User: What is the target, and where does the binder sit on it?

Reply: It is a HIT family protein from Pseudomonadota. The binder, a nanobody, covers a site where helices and loops meet.

User: Here are the sequences, each numbered sequentially rather than by an antibody scheme.

Target: MQIPLQFHVAETTGWLVNHRMKSALPGYLMISSKTDTTDLSDLSEKALGEFGPLLARTQKALKQDLNAQRVYIGRYGHSPGYPIHFHVIPIYDWVEELFWKDGRYRLLENFAEGRGETAADGVELTLFVWREFCERAVPPPVRGPSVSEVIALLREVMRFPAP

Starting nanobody: QVQLVESGGGLVQVGGSLRLSCVVSGSPFDYLPRGWYRQAPGKRREMVADIDIWDKINYAGSVKGRFTISRDNAKKTSYLQMNNVKPEDTGVYYCRLKIGGDYWGQGTQVTVSS

Predicted structure:
Amino acid sequence: MQIPLQFHVAETTGWLVNHRMKSALPGYLMISSKTDTTDLSDLSEKALGEFGPLLARTQKALKQDLNAQRVYIGRYGHSPGYPIHFHVIPIYDWVEELFWKDGRYRLLENFAEGRGETAADGVELTLFVWREFCERAVPPPVRGPSVSEVIALLREVMRFPAP
Amino acid sequence: QVQLVESGGGLVQVGGSLRLSCVVSGSPFDYLPRGWYRQAPGKRREMVADIDIWDKINYAGSVKGRFTISRDNAKKTSYLQMNNVKPEDTGVYYCRLKIGGDYWGQGTQVTVSS
Repeated sequence: MQIPLQFHVAETTGWLVNHRMKSALPGYLMISSKTDTTDLSDLSEKALGEFGPLLARTQKALKQDLNAQRVYIGRYGHSPGYPIHFHVIPIYDWVEELFWKDGRYRLLENFAEGRGETAADGVELTLFVWREFCERAVPPPVRGPSVSEVIALLREVMRFPAP
Repeated sequence: QVQLVESGGGLVQVGGSLRLSCVVSGSPFDYLPRGWYRQAPGKRREMVADIDIWDKINYAGSVKGRFTISRDNAKKTSYLQMNNVKPEDTGVYYCRLKIGGDYWGQGTQVTVSS
């Protein structure tokens, strides 16, 4: 599937950074291989060498320019015919506040049988973002800039340095 | 090209009020975070208040309950409302913009007199 240009944020020779089309959470990014392969070992040495610096720069922009308190990075899907892609998920303070108001997402308590969970879990926060901002027909209201405004800002701040 | 200009400083009596403004020019973005800092004579520059891109606000303990930060995105302006001012609030007040870079205004003097 081609990603519409309006969602493109940055790119390298081997990778595209785009805003996730199905996310109402501004700054939810995808980093996708331009090579149509599903196995990391099939990526070129150039693409592999680009990934670490690109990921670090992407996280930095989310933390420094969008003030994300946490950034979760994950690879989950591997449907046939889809390129390798990574989720880069910003958690803003206001997102975590909403998470704590909704006890349905304390899923890991069911496995611990104990008490003492005082910090958010990355898996639970990821599920919260997916359900509330990506899958829900009416997502929570976003305070601040829109998705399109965040894309424009990220394009500006994610300029790659000269060689 | 990004420039910050503070205004509204001056002389104010103990217990009085003053409103500072900081206007940003040279940025196309409306949702601009802002920090207010101050530097008293003989002291280091310190954070007073900030408001991030998502409207999260933080205050220094010494001003909490007395100062209020706000912004008007359409005017690219941040305000610092200073109420019940004290002699220790005297200093040069700077605004700061940290997005895509780290930008400071030239400062505006606030002097609290009895």

How do they fit together?

Reply: All structures and outcomes here are computed, not measured. The binder's CDR1 lies against the target's Gly144, Pro145 and the helix spanning Glu149 to Glu156. CDR2 meets target Leu66, Asn67 and the region around Tyr92 and Trp94, while CDR3 reaches target Asp65 and Leu153. Each variant is built on the best design so far, the incumbent, and compared with it.

User: What does D30G+P33S do in CDR1?

Reply: It scores above the starting design and becomes the incumbent. Neither position touches the target steadily, before or after, but binder Leu32 now packs against target Leu153, and binder Lys98 against target Gln64. A more flexible loop may settle better, though neither edit can be credited separately.

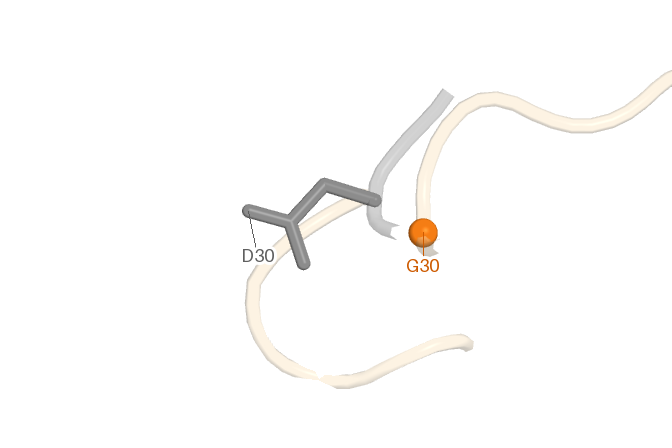
D30G, with no target residue near enough to draw; close-ups show old side chains in gray, new ones in orange and target residues in blue. These views use one predicted model apiece and draw its polar contacts as dashes; a bond that most other predictions lack is treated as absent in the text.

User: And D52Y, in CDR2?

Reply: Predicted binding is weaker. Binder Asp52 hydrogen-bonds to target Asn67, whereas tyrosine only rests against it. A short polar group seems better placed to meet that amide than a bulky ring.

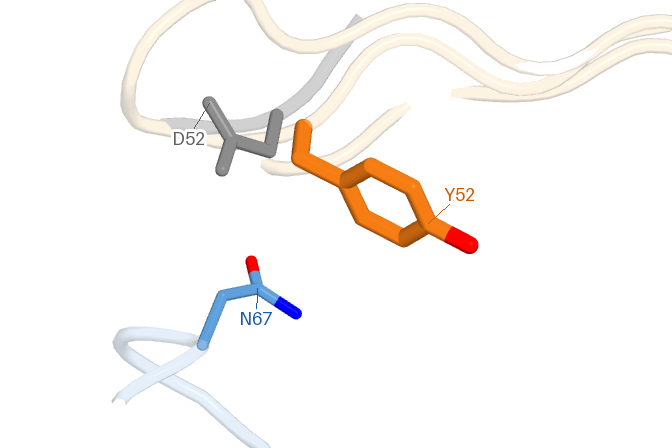
D52Y beside target Asn67.

User: What about D52A+W54G?

Reply: The variant scores far below the incumbent, with no reliable pose. It removes both Asp52's hydrogen bond and the binder's Trp54 ring, which nestles among target Pro26, Tyr92, Trp94, Val142, Gly144 and Pro145 and hydrogen-bonds to the Leu66 backbone. Such small replacements probably leave too little to hold CDR2 in place.

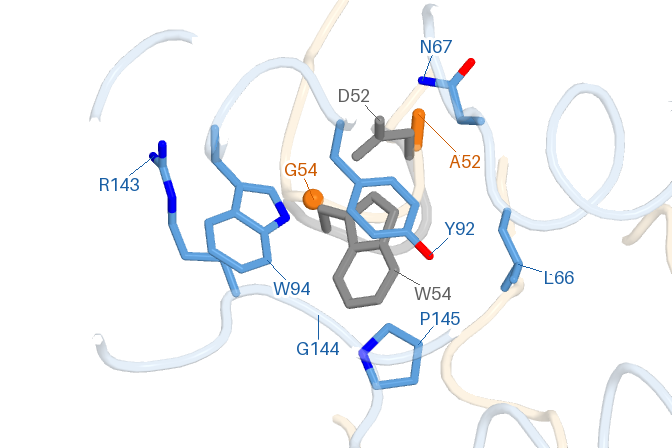
D52A+W54G with target Leu66, Asn67, Tyr92, Trp94 and Pro145.

User: How does F29W+Y31R fare?

Reply: The modelled interface deteriorates. Binder Trp29 covers the same target residues as phenylalanine: Ala152, Leu153 and Glu156. Binder Tyr31 packs against target Pro145, Glu149 and Leu153 and hydrogen-bonds to the Glu149 backbone, but arginine touches only Gly144 and Pro145, forming no salt bridge. Losing the helix contacts may be the cost, although both edits could contribute.

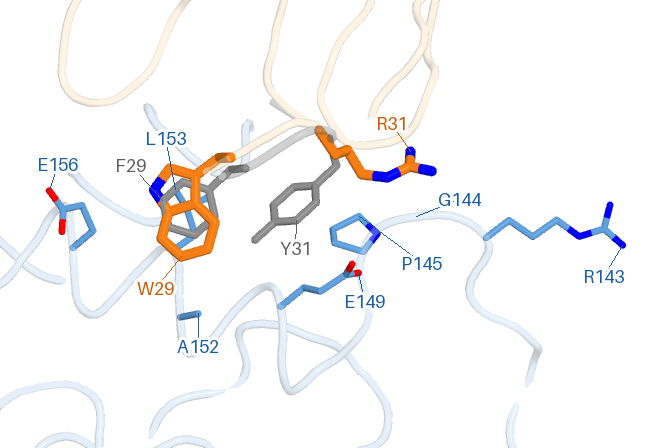
F29W+Y31R with target Pro145, Glu149, Ala152, Leu153 and Glu156.

User: What happens with Y31E+K98R?

Reply: Predicted binding weakens. Binder Glu31 gives up the ring's helix contacts and puts a negative charge near target Glu149, which should repel it. In CDR3, Arg98 hydrogen-bonds to target Gln64 and touches Asp65, where lysine bonded to the Gln64 backbone. Binder Ile99 also loses target Leu153, so several things could matter.

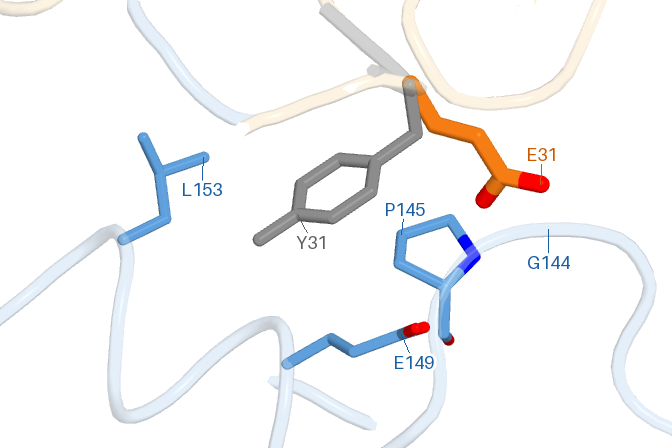
Y31E with target Gly144, Pro145, Glu149 and Leu153.

User: And I53T+W54D?

Reply: It scores far below the incumbent, and no dependable pose emerges. Binder Ile53 normally packs against target Leu66 and Pro145, next to Trp54. Smaller polar side chains presumably suit this largely nonpolar surface poorly.

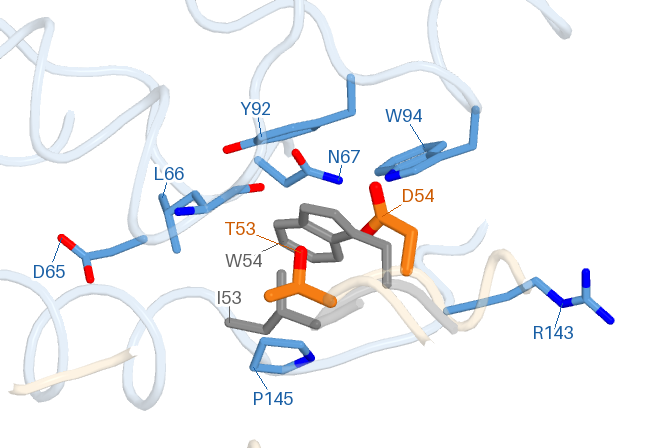
I53T+W54D laid onto the incumbent's pose, with target Leu66, Tyr92, Trp94 and Pro145.

User: What does Y31D do alone?

Reply: The modelled interface deteriorates. Binder Asp31 makes no steady contact, apparently too short and polar to replace the ring. Elsewhere in the binder, Phe29 trades target Ala152 for Val157, Leu32 loses target Leu153, and Trp54 loses target Gly144, suggesting that the ring also helps seat its neighbours.

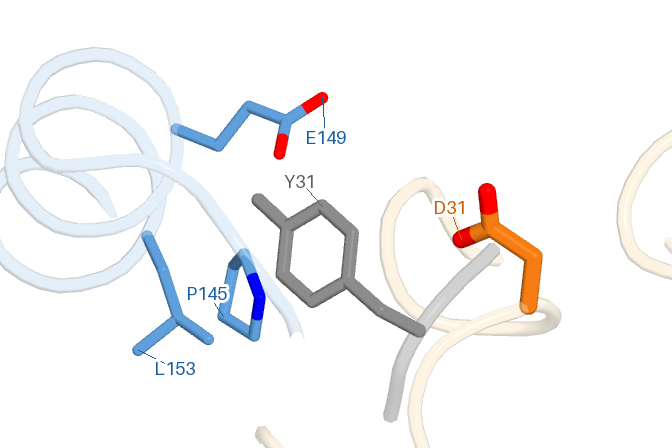
Y31D with target Pro145, Glu149 and Leu153.

User: How about G100V in CDR3?

Reply: This scores below the incumbent. Valine gains packing against target Val157, but the backbone hydrogen bond from binder Gly100 to target Asp65 disappears, as does binder Lys98's packing on target Gln64. Glycine may allow a backbone shape that a branched residue resists.

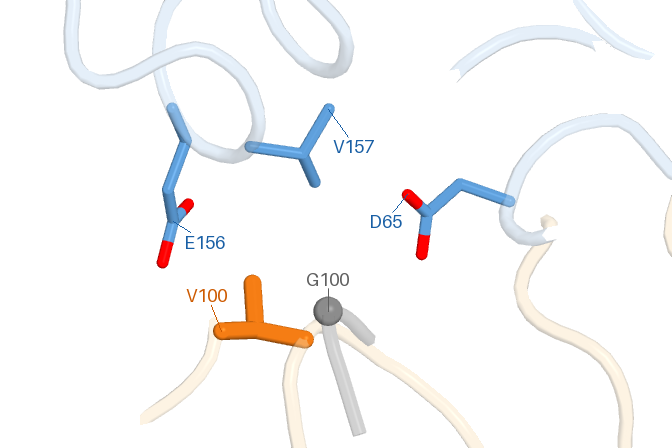
G100V with target Asp65, Glu156 and Val157.

User: What comes of F29Q+I53F?

Reply: Predicted binding is much weaker, despite new contacts. Binder Gln29 hydrogen-bonds to target Glu156 and the Ala152 backbone, binder Ser27 and Pro28 also engage Glu156, and binder Phe53 extends to target Val150 and Leu153. Meanwhile, binder Leu32 loses target Leu153 and binder Trp54 loses target Gly144. Crowding at 53 or the missing ring at 29 could be responsible, but the contacts do not explain so large a drop.

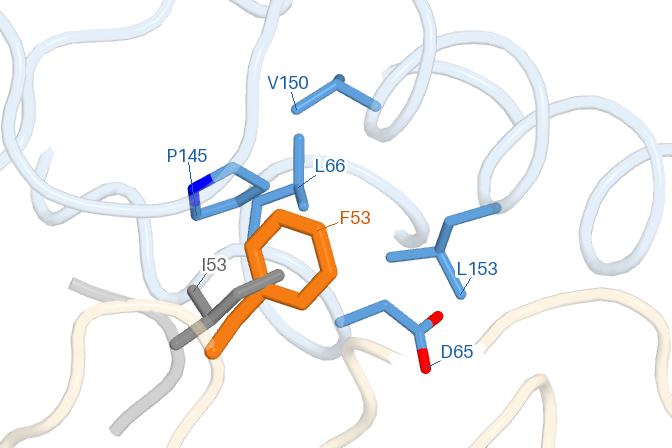
I53F with target Leu66, Pro145, Val150 and Leu153.

User: And D52W+I53L?

Reply: The variant falls far below the incumbent and has no trustworthy pose. Tryptophan puts a large ring where the binder's aspartate met target Asn67, and leucine changes the branching against target Leu66 and Pro145. Either could disturb the fit.

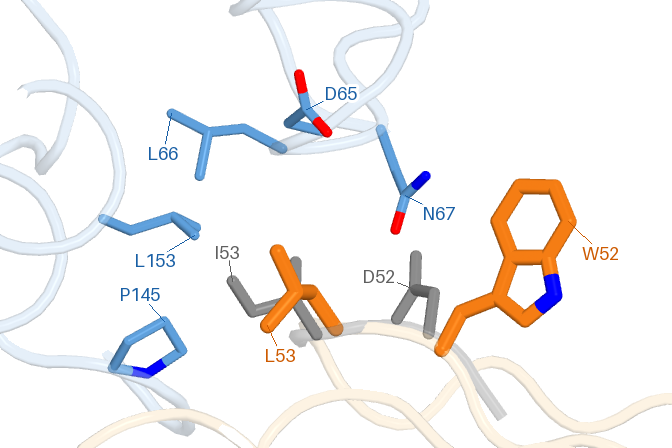
D52W+I53L with target Leu66, Asn67 and Pro145.

User: What about D52N+K56S?

Reply: Predicted binding is about the same, so the incumbent stays. Binder Asn52 touches target Asn67 without the hydrogen bond, but binder Ser33 and the Ile53 backbone now bond to Asn67, perhaps compensating. Binder Lys56 only grazes target Asp93 and Glu97 in the incumbent, so serine, which still brushes Asp93, has little to lose.

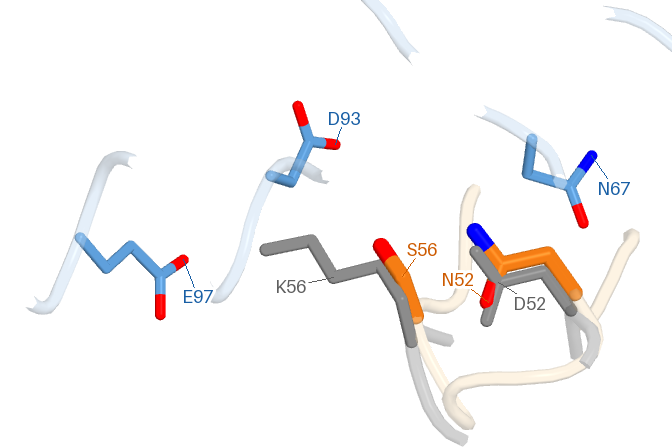
D52N+K56S with target Asn67, Asp93 and Glu97.

User: How does D52E compare?

Reply: It scores below the incumbent. Glutamate keeps the charge but hardly reaches target Asn67, and the hydrogen bond is gone, though binder Ile53 gains contact there. Length appears to matter, since charge alone is not enough.

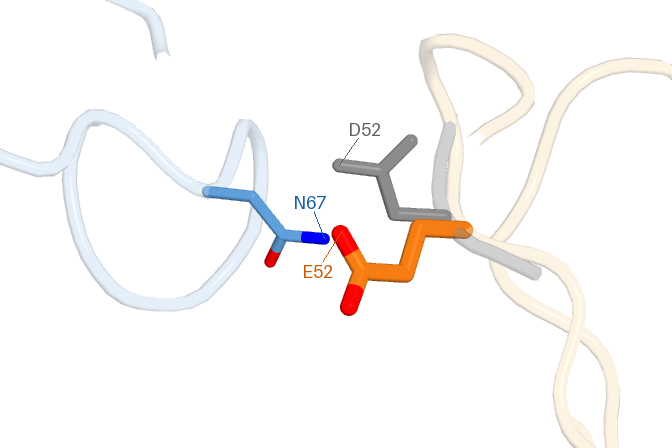
D52E beside target Asn67.

User: What does D52L+I99N do?

Reply: The modelled interface deteriorates sharply. Binder Leu52 only skims target Asn67, which binder Ile53 now touches. Binder Asn99 exchanges isoleucine's packing on target Leu153 for a hydrogen bond to the Asp65 backbone, and binder Lys98 loses its packing on target Gln64. Both edits plausibly mismatch their surroundings, putting a greasy group by an amide and an amide where a greasy group sat.

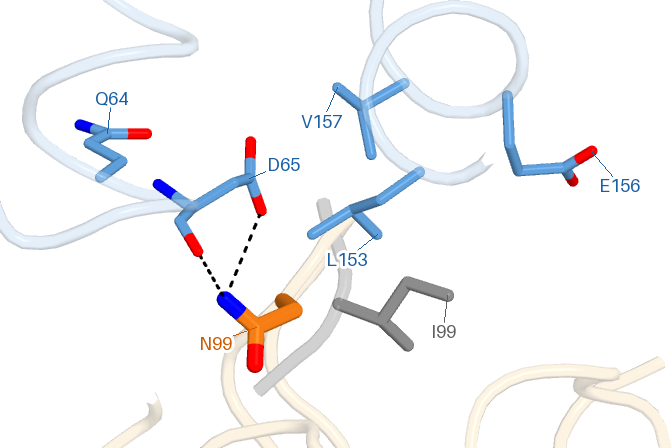
I99N with target Gln64, Asp65, Leu153, Glu156 and Val157.

User: And F29Y+K56S?

Reply: Predicted binding is weaker. Binder Tyr29 keeps phenylalanine's contacts with target Ala152, Leu153 and Glu156, while Ser56 has no steady partner. K56S was tolerated alongside D52N, which casts suspicion on the added hydroxyl, but the contacts show no clear cause.

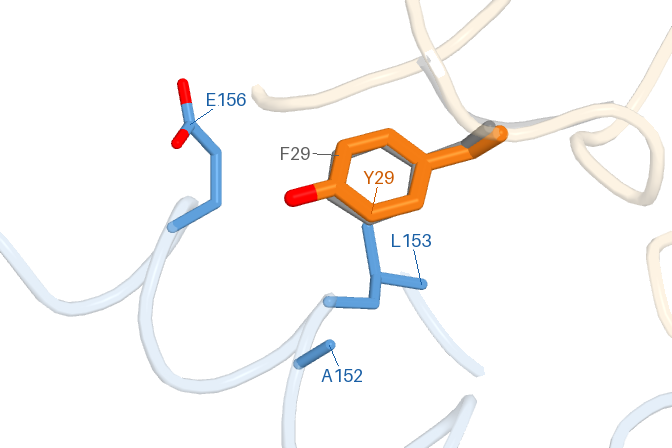
F29Y with target Ala152, Leu153 and Glu156.

User: What happens with W54F?

Reply: It scores far below the incumbent. Phenylalanine still meets target Tyr92, Trp94 and Gly144 and adds Arg143, but loses Pro26, Val142, Pro145 and the hydrogen bond to the Leu66 backbone. Binder Asp52 also stops packing on target Asn67. This pocket seems to need both the breadth of tryptophan's indole and its NH donor.

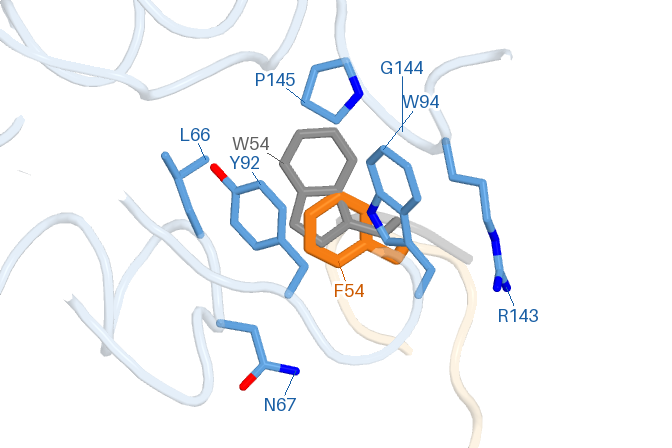
W54F with target Leu66, Tyr92, Trp94, Arg143, Gly144 and Pro145.

User: How does P28R+K98R fare?

Reply: The modelled interface improves, making this the new incumbent. Binder Pro28 had no steady contact, whereas Arg28 forms a salt bridge with target Glu156. Binder Arg98 packs against target Gln64 but lacks lysine's hydrogen bond to its backbone. The salt bridge is the likelier source of the gain, though neither edit is tested alone.

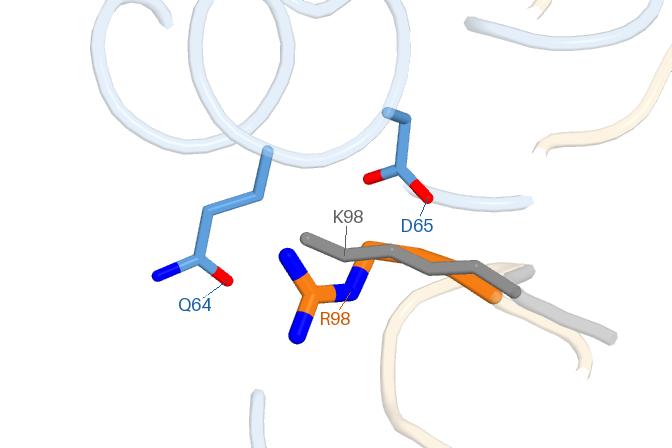
K98R with target Gln64 and Asp65.

User: What about Y31F?

Reply: Predicted binding is stronger, and the edit is carried forward. In the incumbent it replaces, binder Tyr31 touches target Gly144, Pro145 and Glu149, no longer with a hydrogen bond. Phenylalanine keeps Pro145 and Glu149 and reaches Leu153 in place of Gly144. Without the hydroxyl, the ring may sit more comfortably against that nonpolar side chain.

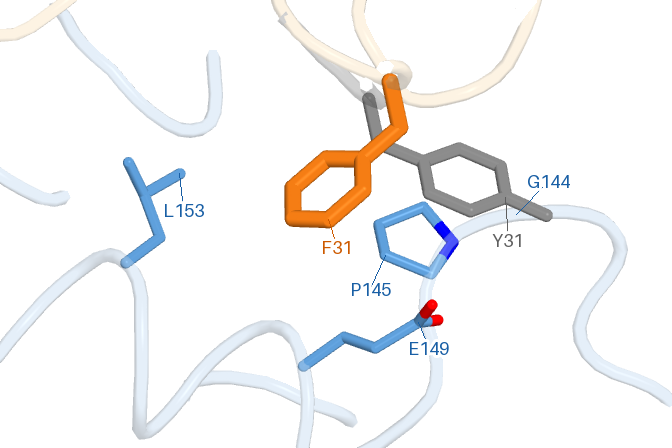
Y31F with target Gly144, Pro145, Glu149 and Leu153.

User: And F31L?

Reply: The variant scores far below the incumbent. Binder Leu31 touches only target Gly144 and Pro145, losing Glu149 and Leu153, and a new hydrogen bond from binder Arg98 to target Gln64 does not make up for it. Being hydrophobic seems insufficient here: spanning the loop and helix apparently takes a flat ring.

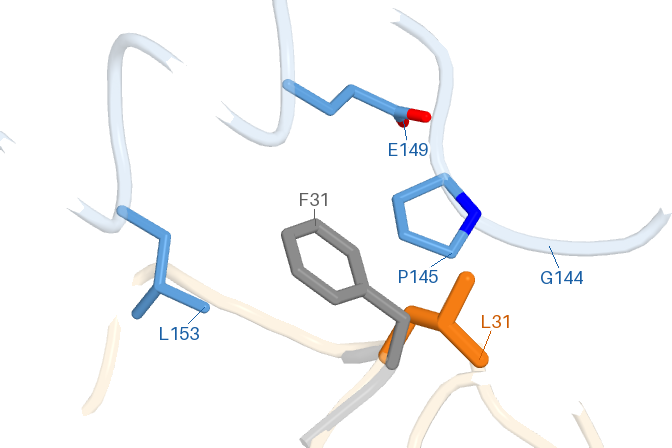
F31L with target Gly144, Pro145, Glu149 and Leu153.

User: Which design is best overall?

Reply: The one carrying P28R+D30G+Y31F+P33S+K98R. It scores far above the starting nanobody, and its interface is predicted with confidence.

Final nanobody: QVQLVESGGGLVQVGGSLRLSCVVSGSRFGFLSRGWYRQAPGKRREMVADIDIWDKINYAGSVKGRFTISRDNAKKTSYLQMNNVKPEDTGVYYCRLRIGGDYWGQGTQVTVSS

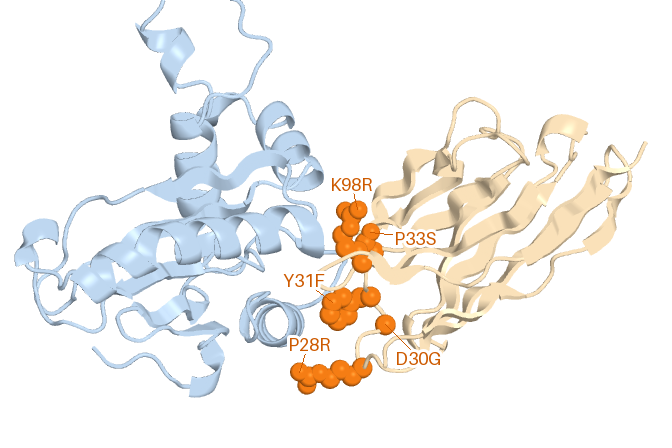
The final complex, with the target in pale blue, the binder in pale orange and side chains that differ from the start as orange spheres.

User: What does this target want from a binder?

Reply: The predictions favor a nonpolar core with well-placed polar contacts around it. In CDR2, that means Trp54 filling the pocket by target Tyr92 and Trp94 and bonding to the Leu66 backbone, with binder Ile53 against target Leu66 and Pro145. Binder position 52 suits a short polar side chain facing target Asn67. Binder Lys56 forms a salt bridge with target Asp93 in the final model, but appears less important.

Along the target helix, they favor phenylalanine at binder positions 29 and 31, with binder Leu32 and Ile99 joining them around target Leu153. Binder Arg28 pairs with target Glu156, binder Arg98 rests on target Gln64, and binder Gly100 offers its backbone to target Asp65. Binder Gly30 and Ser33 may help indirectly. The preferences at 28, 29, 30, 33, 53, 56, 98 and 99 are less certain, since they rest on combined edits.

The predictions argue against shrinking the binder's Trp54, putting charged or aliphatic side chains at 31, using long or bulky ones at 52, and placing valine at 100. They also suggest that new contacts are a poor trade when they disturb the existing fit.